# Shaping a nanobody against a GCN5-related N-acetyltransferase

On this GCN5-related N-acetyltransferase from Thermoanaerobacterium, a nanobody covers a surface built from strands, neighboring loops and a helical stretch, where hydrophobic side chains lie among polar and charged ones. None of the nanobodies here has been made or tested: all structures and binding effects are predictions.

Target sequence: MFRIKFASTDDMKFMEKIAKSFKIPFSCDVNRCICMVAVDEKPFGYICIEVNNNIARIVGHAVLPNYQLRGYGTMLLKVALNNLYDFGIKKAYIDYSDYDEFYIKNGFKKSNNGLTIDIDELFK

Starting nanobody: QVQLVESGGGLVQAGGSLRLSCAASGFTFSDDLVAWFRRAPGKEREFVAAIYAGSDSTFYTDSVKGRFTISRDHAKNTVSLQMNSLRPEDTAVYYCATKSATGRYYYWGQGTRVTVSA

Predicted structure:
């Protein structure tokens, strides 16, 4: 049975392994980021969010291939956005990528330098 | 049965310091987030600081960065908020709260009052 939890220090090593398997940079630091993992015996997906000046940036979001297309990426995103809402953070964004359509389907909108979402409007 | 009890509030002059404590009983902080929120008179409750129990990583609202420090004592199963350089606008009832990542609502303590005089 899977669950989503806040990432521990031990989970960071799995998050880094997941990022390496996709050949994407891993810059997440649980001391500076809000990090969550999806776990079935071991972590198989993660999301990391860096917050500066009440604006959140998704700096990592990945699910291992064997777990893709089952809604886990969406669940990680929605749980993270709900936590940002609790903290009073009103806006999140992510840089443009090959996965823009996934975020647009989840309520992000195109902007000058990436995709943004208004968290207050999403939960109100 | 989860219980959270805040302590350490009081009256202090601007520029002073206070240390709030949140003691948990009926559970051990493990994968949960523990957060401090505050409610000033006539205002909505607002987030202050959080510590993620599984990593001891911390997060602060911008208005308290550099002044407040959240920390955890694993042996005592407590979370503390060290508040330095206090300002009158920090006057509020401070609440300790906890939830899991997917939890629908926080478990709240009763609150502890902090008054910062000019």
């Amino acid at each position: 049975m899977f669950r989503i939890k806040f990432a521990s220090t031990d989970d960071m090593k799995f998050m880094e392994k997941i990022a390496k398997s996709f050949k994407i940079p891993f810059s997440c630091d649980v001391n500076r980021c809000i990090c969550m993992v999806a776990v079935d015996e071991k972590p198989f997906g993660y999301i990391c969010i860096e917050v500066n000046n009440n604006i959140a940036r998704i700096v990592g979001h990945a699910v291992l291939p064997n777990y893709q297309l089952r809604g886990y990426g969406t669940m990680l995103l929605k749980v993270a956005l709900n936590n940002l809402y609790d903290f009073g953070i009103k806006k999140a964004y992510i840089d443009y990528s090959d996965y823009d359509e996934f975020y647009i389907k989840n309520g992000f909108k195109k902007s000058n330098n990436g995709l943004t979402i208004d968290i207050d409007e999403l939960f109100k | 049965q989860v219980q959270l009890v805040e302590s350490g509030g009081g009256l202090v002059q601007a520029g002073g310091s206070l240390r709030l404590s949140c003691a948990a009983s009926g559970f051990t902080f493990s994968d949960d987030l523990v957060a401090w929120f505050r409610r000033a008179p006539g205002k909505e409750r607002e987030f202050v600081a959080a510590i993620y129990a599984g990593s001891d990583s911390t997060f602060y609202t911008d208005s308290v960065k550099g002044r407040f420090t959240i920390s955890r004592d694993h042996a005592k199963n407590t979370v503390s908020l060290q508040m330095n350089s206090l300002r009158p606008e920090d006057t509020a009832v401070y609440y300790c709260a906890t939830k899991s990542a997917t939890g629908r609502y926080y478990y709240w303590g009763q609150g502890t009052r902090v008054t910062v005089s000019a």

Residues are numbered sequentially along each chain, not by an antibody scheme. Each candidate is built from, and compared with, the baseline: the best design so far.

## CDR1 and CDR2 around target Phe6 and Ile34

The first candidate carries D32Y, in CDR1, where Asp32 only grazes target Phe6. For D32Y, the model expects binding to rise, and the change is kept. Tyr32 also just brushes Phe6, so direct contact does not explain the gain. Elsewhere, binder Tyr52 takes over from Lys99 and Ala101 in hydrogen bonding to target Asn83.

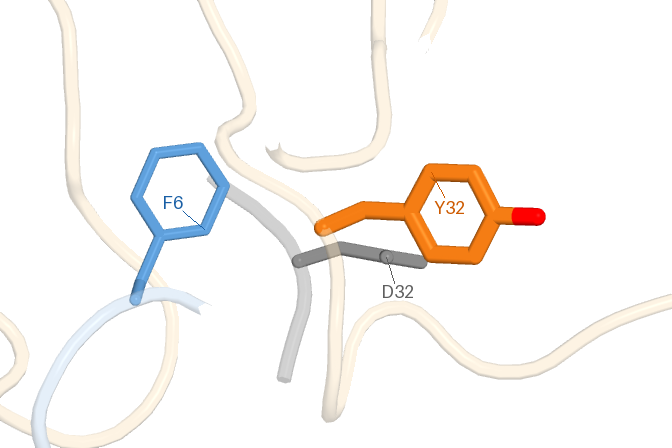
D32Y beside target Phe6, with the old side chain gray, the new one orange and the target blue. In every panel, a dashed line is a polar contact in that particular model; some don't hold up in repeat predictions, and the text doesn't count them.

S57F replaces a CDR2 serine that hydrogen bonds to the backbone of target Val30 and rests against Asn31. The prediction for S57F: a better binder, and the new baseline. Phe57 gives up the hydrogen bond but lies along target Asn31, Arg32, Cys33 and Ile34. The surface buried by its ring probably more than repays that loss.

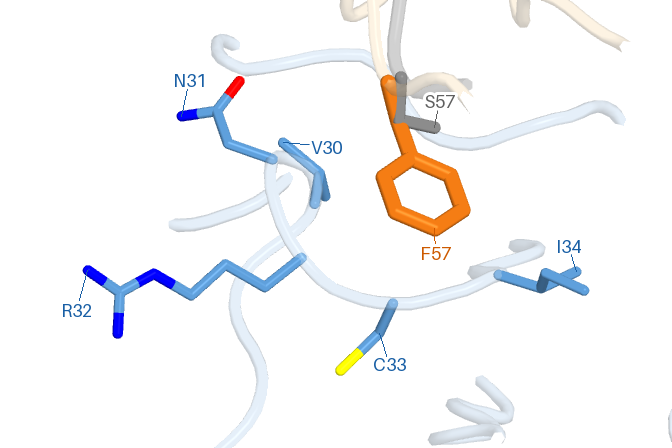
S57F with the target stretch from Val30 to Ile34.

Next come G54A and Y105R together. Gly54 in CDR2 skims target Ala7, Ser8 and Thr9, while Tyr105 in CDR3 has no lasting target contact. In this variant, the modelled interaction is strengthened, and both changes carry forward. Ala54 sits against target Phe6 and Ser8, Arg105 finds no stable partner, and binder Lys99 gains a salt bridge to target Asp86. The new methyl group may fill a small gap, but either change could be responsible.

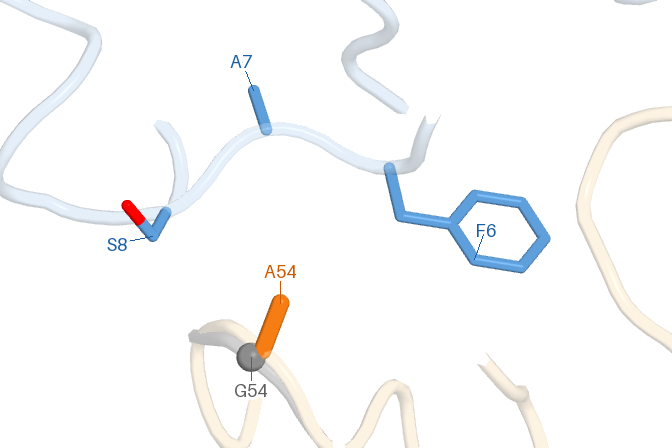
G54A with target Phe6, Ala7 and Ser8.

Y52W alters the CDR2 tyrosine that touches target Phe6, Ile34 and Phe87 and hydrogen bonds to Asn83. The binder with Y52W is predicted to underperform the baseline by a wide margin. Tryptophan reaches the same hydrophobic residues but loses the hydrogen bond. This suggests that an aromatic ring is not enough, and that tyrosine's hydroxyl or slimmer shape matters.

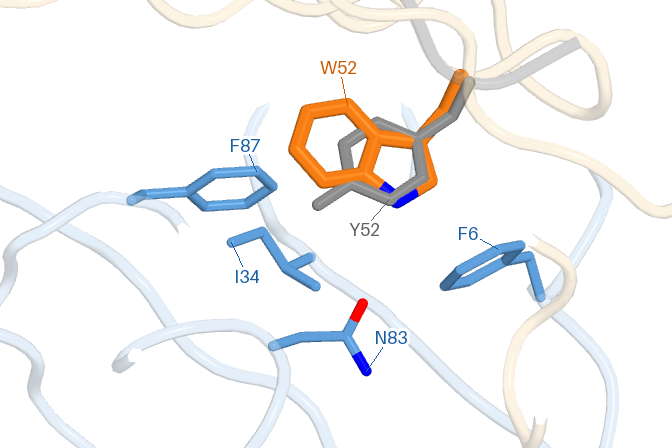
Y52W among target Phe6, Ile34, Asn83 and Phe87.

## The target's first strand and the helix around Asn83

One candidate pairs Y52N, at that same tyrosine, with A101S in CDR3, where Ala101 lies against target Ile4, Lys5 and Phe6. Its computed affinity comes out far behind the baseline. Asn52 retains only Phe6, while Ser101 hydrogen bonds to the Ile4 backbone. Losing the ring is a plausible cause, though the serine's own effect is hidden in the pair.

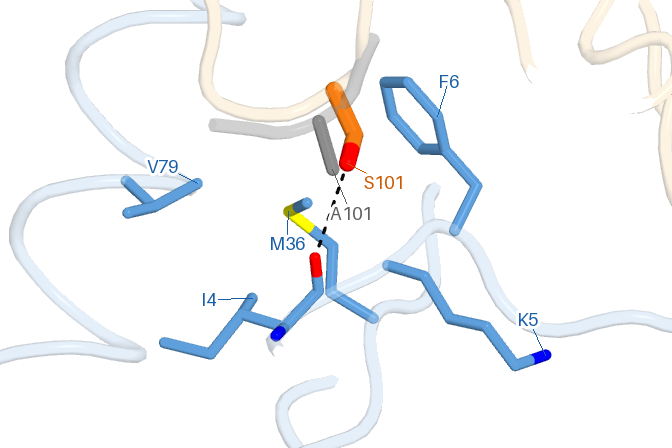
A101S with target Ile4, Lys5, Phe6, Met36 and Val79.

Y106N changes a CDR3 tyrosine that both leans on and hydrogen bonds to Asp86 of the target helix. Swapped into the baseline, it sharply impairs predicted binding. Asn106 makes no stable target contact, and the salt bridge from binder Asp31 to target Arg3 also disappears. Asparagine can donate hydrogen bonds, but is probably too short to reach the helix.

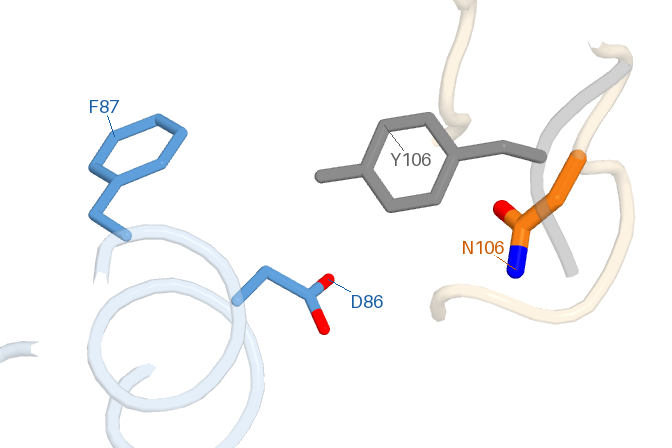
Y106N with target Asp86 and Phe87.

Y52N is now tried alone, replacing the tyrosine that spans target Phe6, Ile34, Asn83 and Phe87. The model expects binding to fall steeply. Asn52 again touches only Phe6, and a new backbone hydrogen bond from binder Ala101 to target Asn83 does not compensate. A short polar side chain apparently cannot bridge strands and helix, which could by itself account for the result with A101S.

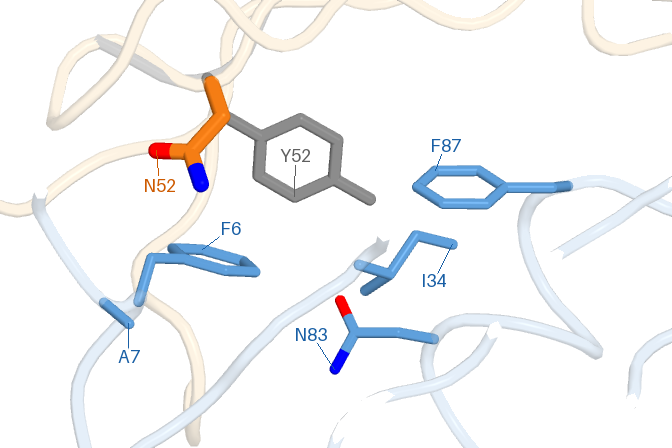
Y52N with target Phe6, Ala7, Ile34, Asn83 and Phe87.

Y32K and A101D replace the tyrosine that brushes target Phe6 and the alanine lying along Ile4 to Phe6. In this variant, the predicted interaction is greatly weakened. Lys32 has no lasting contact, Asp101 keeps only Lys5, and binder Tyr52 loses its hold on target Ile34, Asn83 and Phe87. A charge beside hydrophobic Ile4 and Phe6 may be costly to bury, but the two changes are not separated.

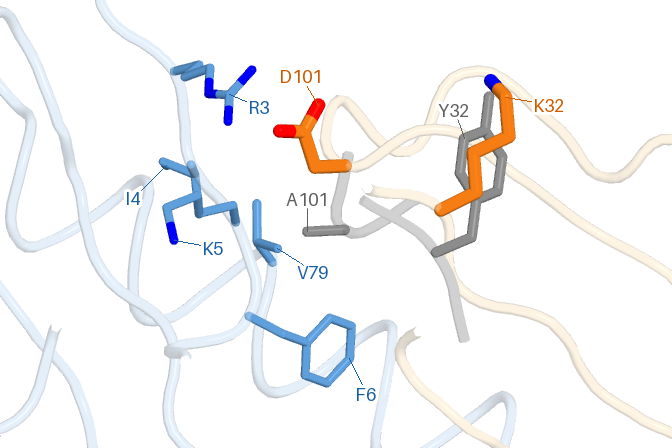
A101D and Y32K with target Arg3 to Phe6 and Val79.

## The patch around target Phe87 and Ile89

F59H is combined with Y52N. Binder Phe59, in CDR2, nestles against target Val51, Phe87 and Ile89, and Tyr52 links the strands to the helix. This binder is expected to fall well short of the baseline. His59 leaves Val51 and hydrogen bonds to target Asn54, while Asn52 keeps only Phe6. Since Y52N alone carries a large predicted cost, little can be concluded about histidine.

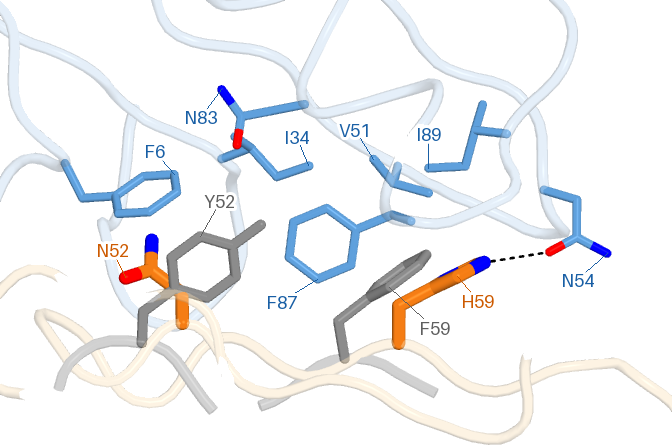
F59H and Y52N with target Phe6, Ile34, Val51, Asn54, Asn83, Phe87 and Ile89.

A50G and F59R change two CDR2 residues that both rest on target Phe87. The modelled affinity of this variant ends up far below the baseline. Gly50 scarcely reaches Phe87, whereas Arg59 keeps the phenylalanine's partners and adds a hydrogen bond to target Asn54. The missing methyl group, a more flexible backbone or a charge on a hydrophobic patch could each contribute.

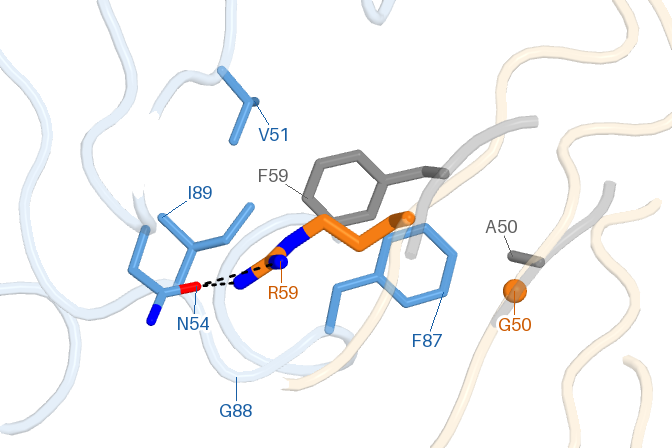
F59R and A50G with target Val51, Asn54 and Phe87 to Ile89.

## Binder positions 33 and 101 beside target Phe6

L33V and A101M come together: Leu33 in CDR1 contacts target Phe6, and Ala101 contacts Ile4, Lys5 and Phe6. Placed in the baseline, the pair severely impairs computed binding. Val33 still meets Phe6. Met101 extends to target Met36 and Val79, but its binder neighbor Thr102 loses Ile4. Crowding is possible, as is a cost from the shorter valine.

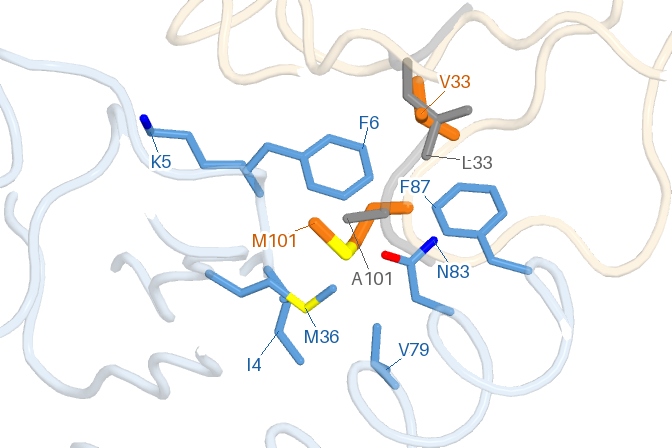
A101M and L33V with target Ile4 to Phe6, Met36, Val79, Asn83 and Phe87.

A101I changes only that alanine on the target's first strand. Swapped into the baseline, it is predicted to reduce binding greatly. Like methionine, isoleucine adds target Met36 and Val79 while binder Thr102 loses Ile4, and here the Asp31 salt bridge to target Arg3 also breaks. A bulky residue may push the loop out of position, so more contacts need not mean a better fit.

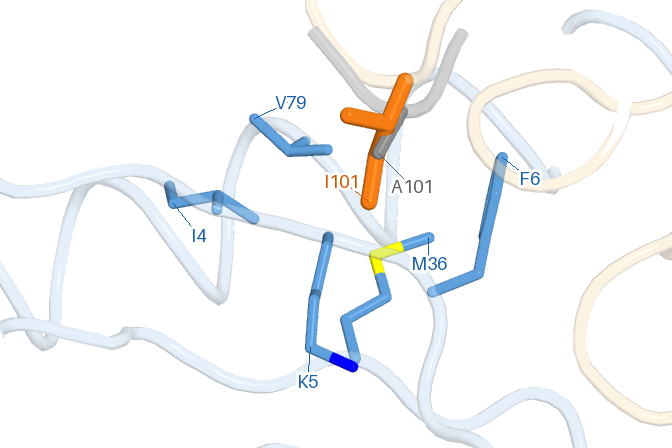
A101I with target Ile4, Lys5, Phe6, Met36 and Val79.

L33T puts threonine in place of the leucine against target Phe6. For L33T, the model expects a large drop in binding. Thr33 touches both Phe6 and Phe87, but binder Ala101 loses target Ile4, and binder Tyr106 loses its hydrogen bond to Asp86. A smaller, more polar side chain may cover these aromatic rings less well.

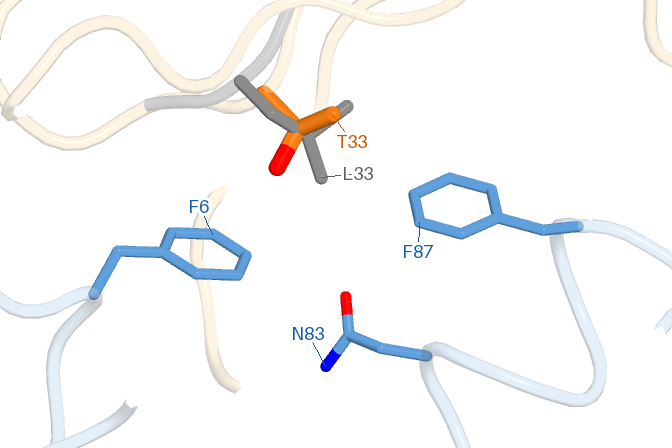
L33T with target Phe6, Asn83 and Phe87.

L33Y puts tyrosine in place of the same leucine on target Phe6. The prediction for L33Y: about the same binding, so the baseline keeps leucine. Tyr33 contacts Phe6 and Phe87 and hydrogen bonds to target Asn83, while binder Tyr106 loses its bond to Asp86. There appears to be room for a ring, with gains and losses roughly cancelling.

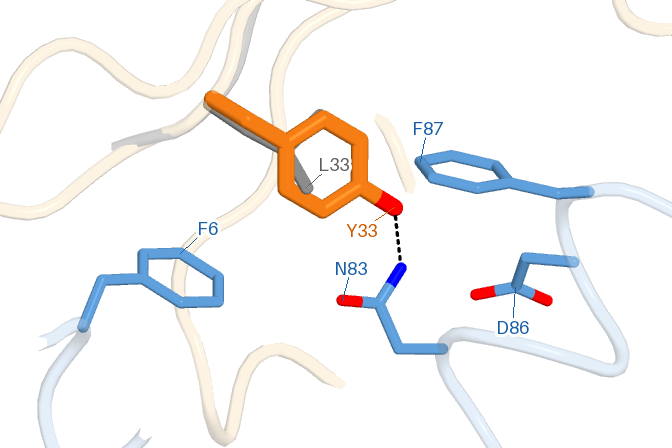
L33Y with target Phe6, Asn83, Asp86 and Phe87.

## Binder tyrosines facing the target helix

Y52N and Y106G replace the tyrosines that hydrogen bond to target Asn83 and Asp86, respectively. In this variant, the modelled interaction is much weaker. Asn52 bonds instead to the backbone of target Ala7, Gly106 has no stable contact, and the nanobody shifts on the target. The shift suggests that these tyrosines together help set its orientation.

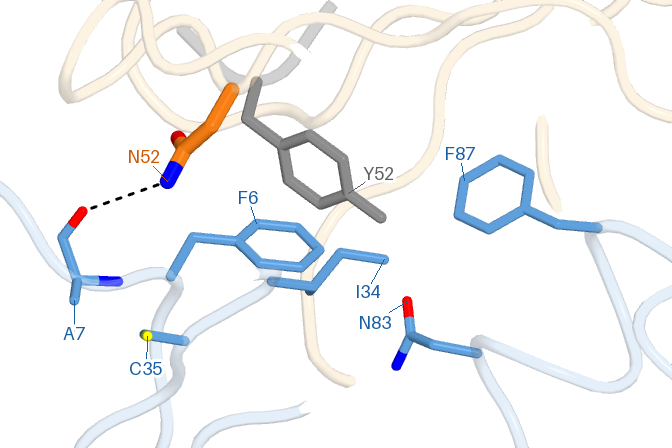
Y52N with target Phe6, Ala7, Ile34, Cys35, Asn83 and Phe87.

Y52Q places glutamine where tyrosine meets target Phe6, Ile34, Asn83 and Phe87. The binder with Y52Q is predicted to trail the baseline by a long way. Gln52 keeps only Phe6, and binder Asp31, Ala54 and Ala101 lose contacts too. Though longer than asparagine, glutamine seems unable to replace either the ring or its hydroxyl.

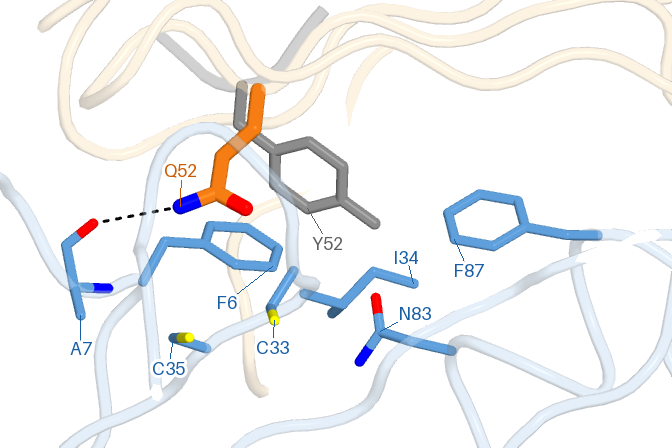
Y52Q with target Phe6, Ala7, Cys33 to Cys35, Asn83 and Phe87.

## The whole interface

The best design carries D32Y, G54A, S57F and Y105R. It is predicted to bind far better than the starting nanobody, and its interface is modelled with confidence.

Final nanobody: QVQLVESGGGLVQAGGSLRLSCAASGFTFSDYLVAWFRRAPGKEREFVAAIYAASDFTFYTDSVKGRFTISRDHAKNTVSLQMNSLRPEDTAVYYCATKSATGRRYYWGQGTRVTVSA

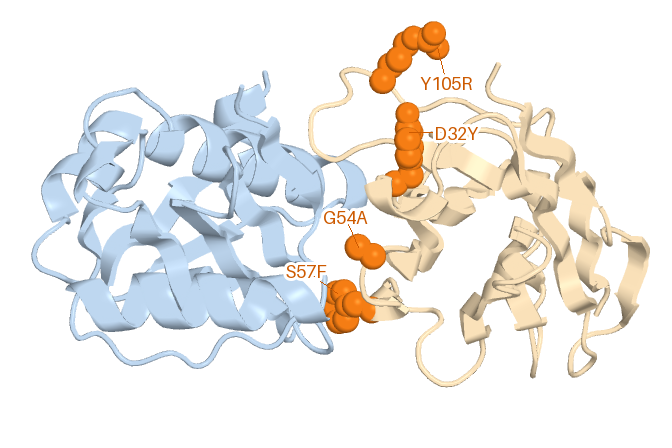
The final complex, with the target pale blue, the binder pale orange and side chains that differ from the start as orange spheres.

The predictions favor a binder that covers target Phe6, Ile34 and Phe87 with hydrophobic side chains while offering polar partners to Asn83 and Asp86. On the binder, that means tyrosine at 52 to do both jobs, phenylalanine at 57 along the target loop, and tyrosine at 106 to reach Asp86, which also pairs with binder Lys99. Position 33 suits a sizeable, largely hydrophobic residue, either leucine or tyrosine, and position 101 suits a small alanine. Tyrosine is favored over aspartate at 32, for unclear reasons. Ala50, Ala54, Phe59 and Arg105 belong to the favored design, although their support comes only from paired changes.

The predictions argue against amide side chains or tryptophan at 52, a short residue at 106, threonine at 33 and bulk at 101. Less certainly, they also discourage burying a charge at 59 or 101.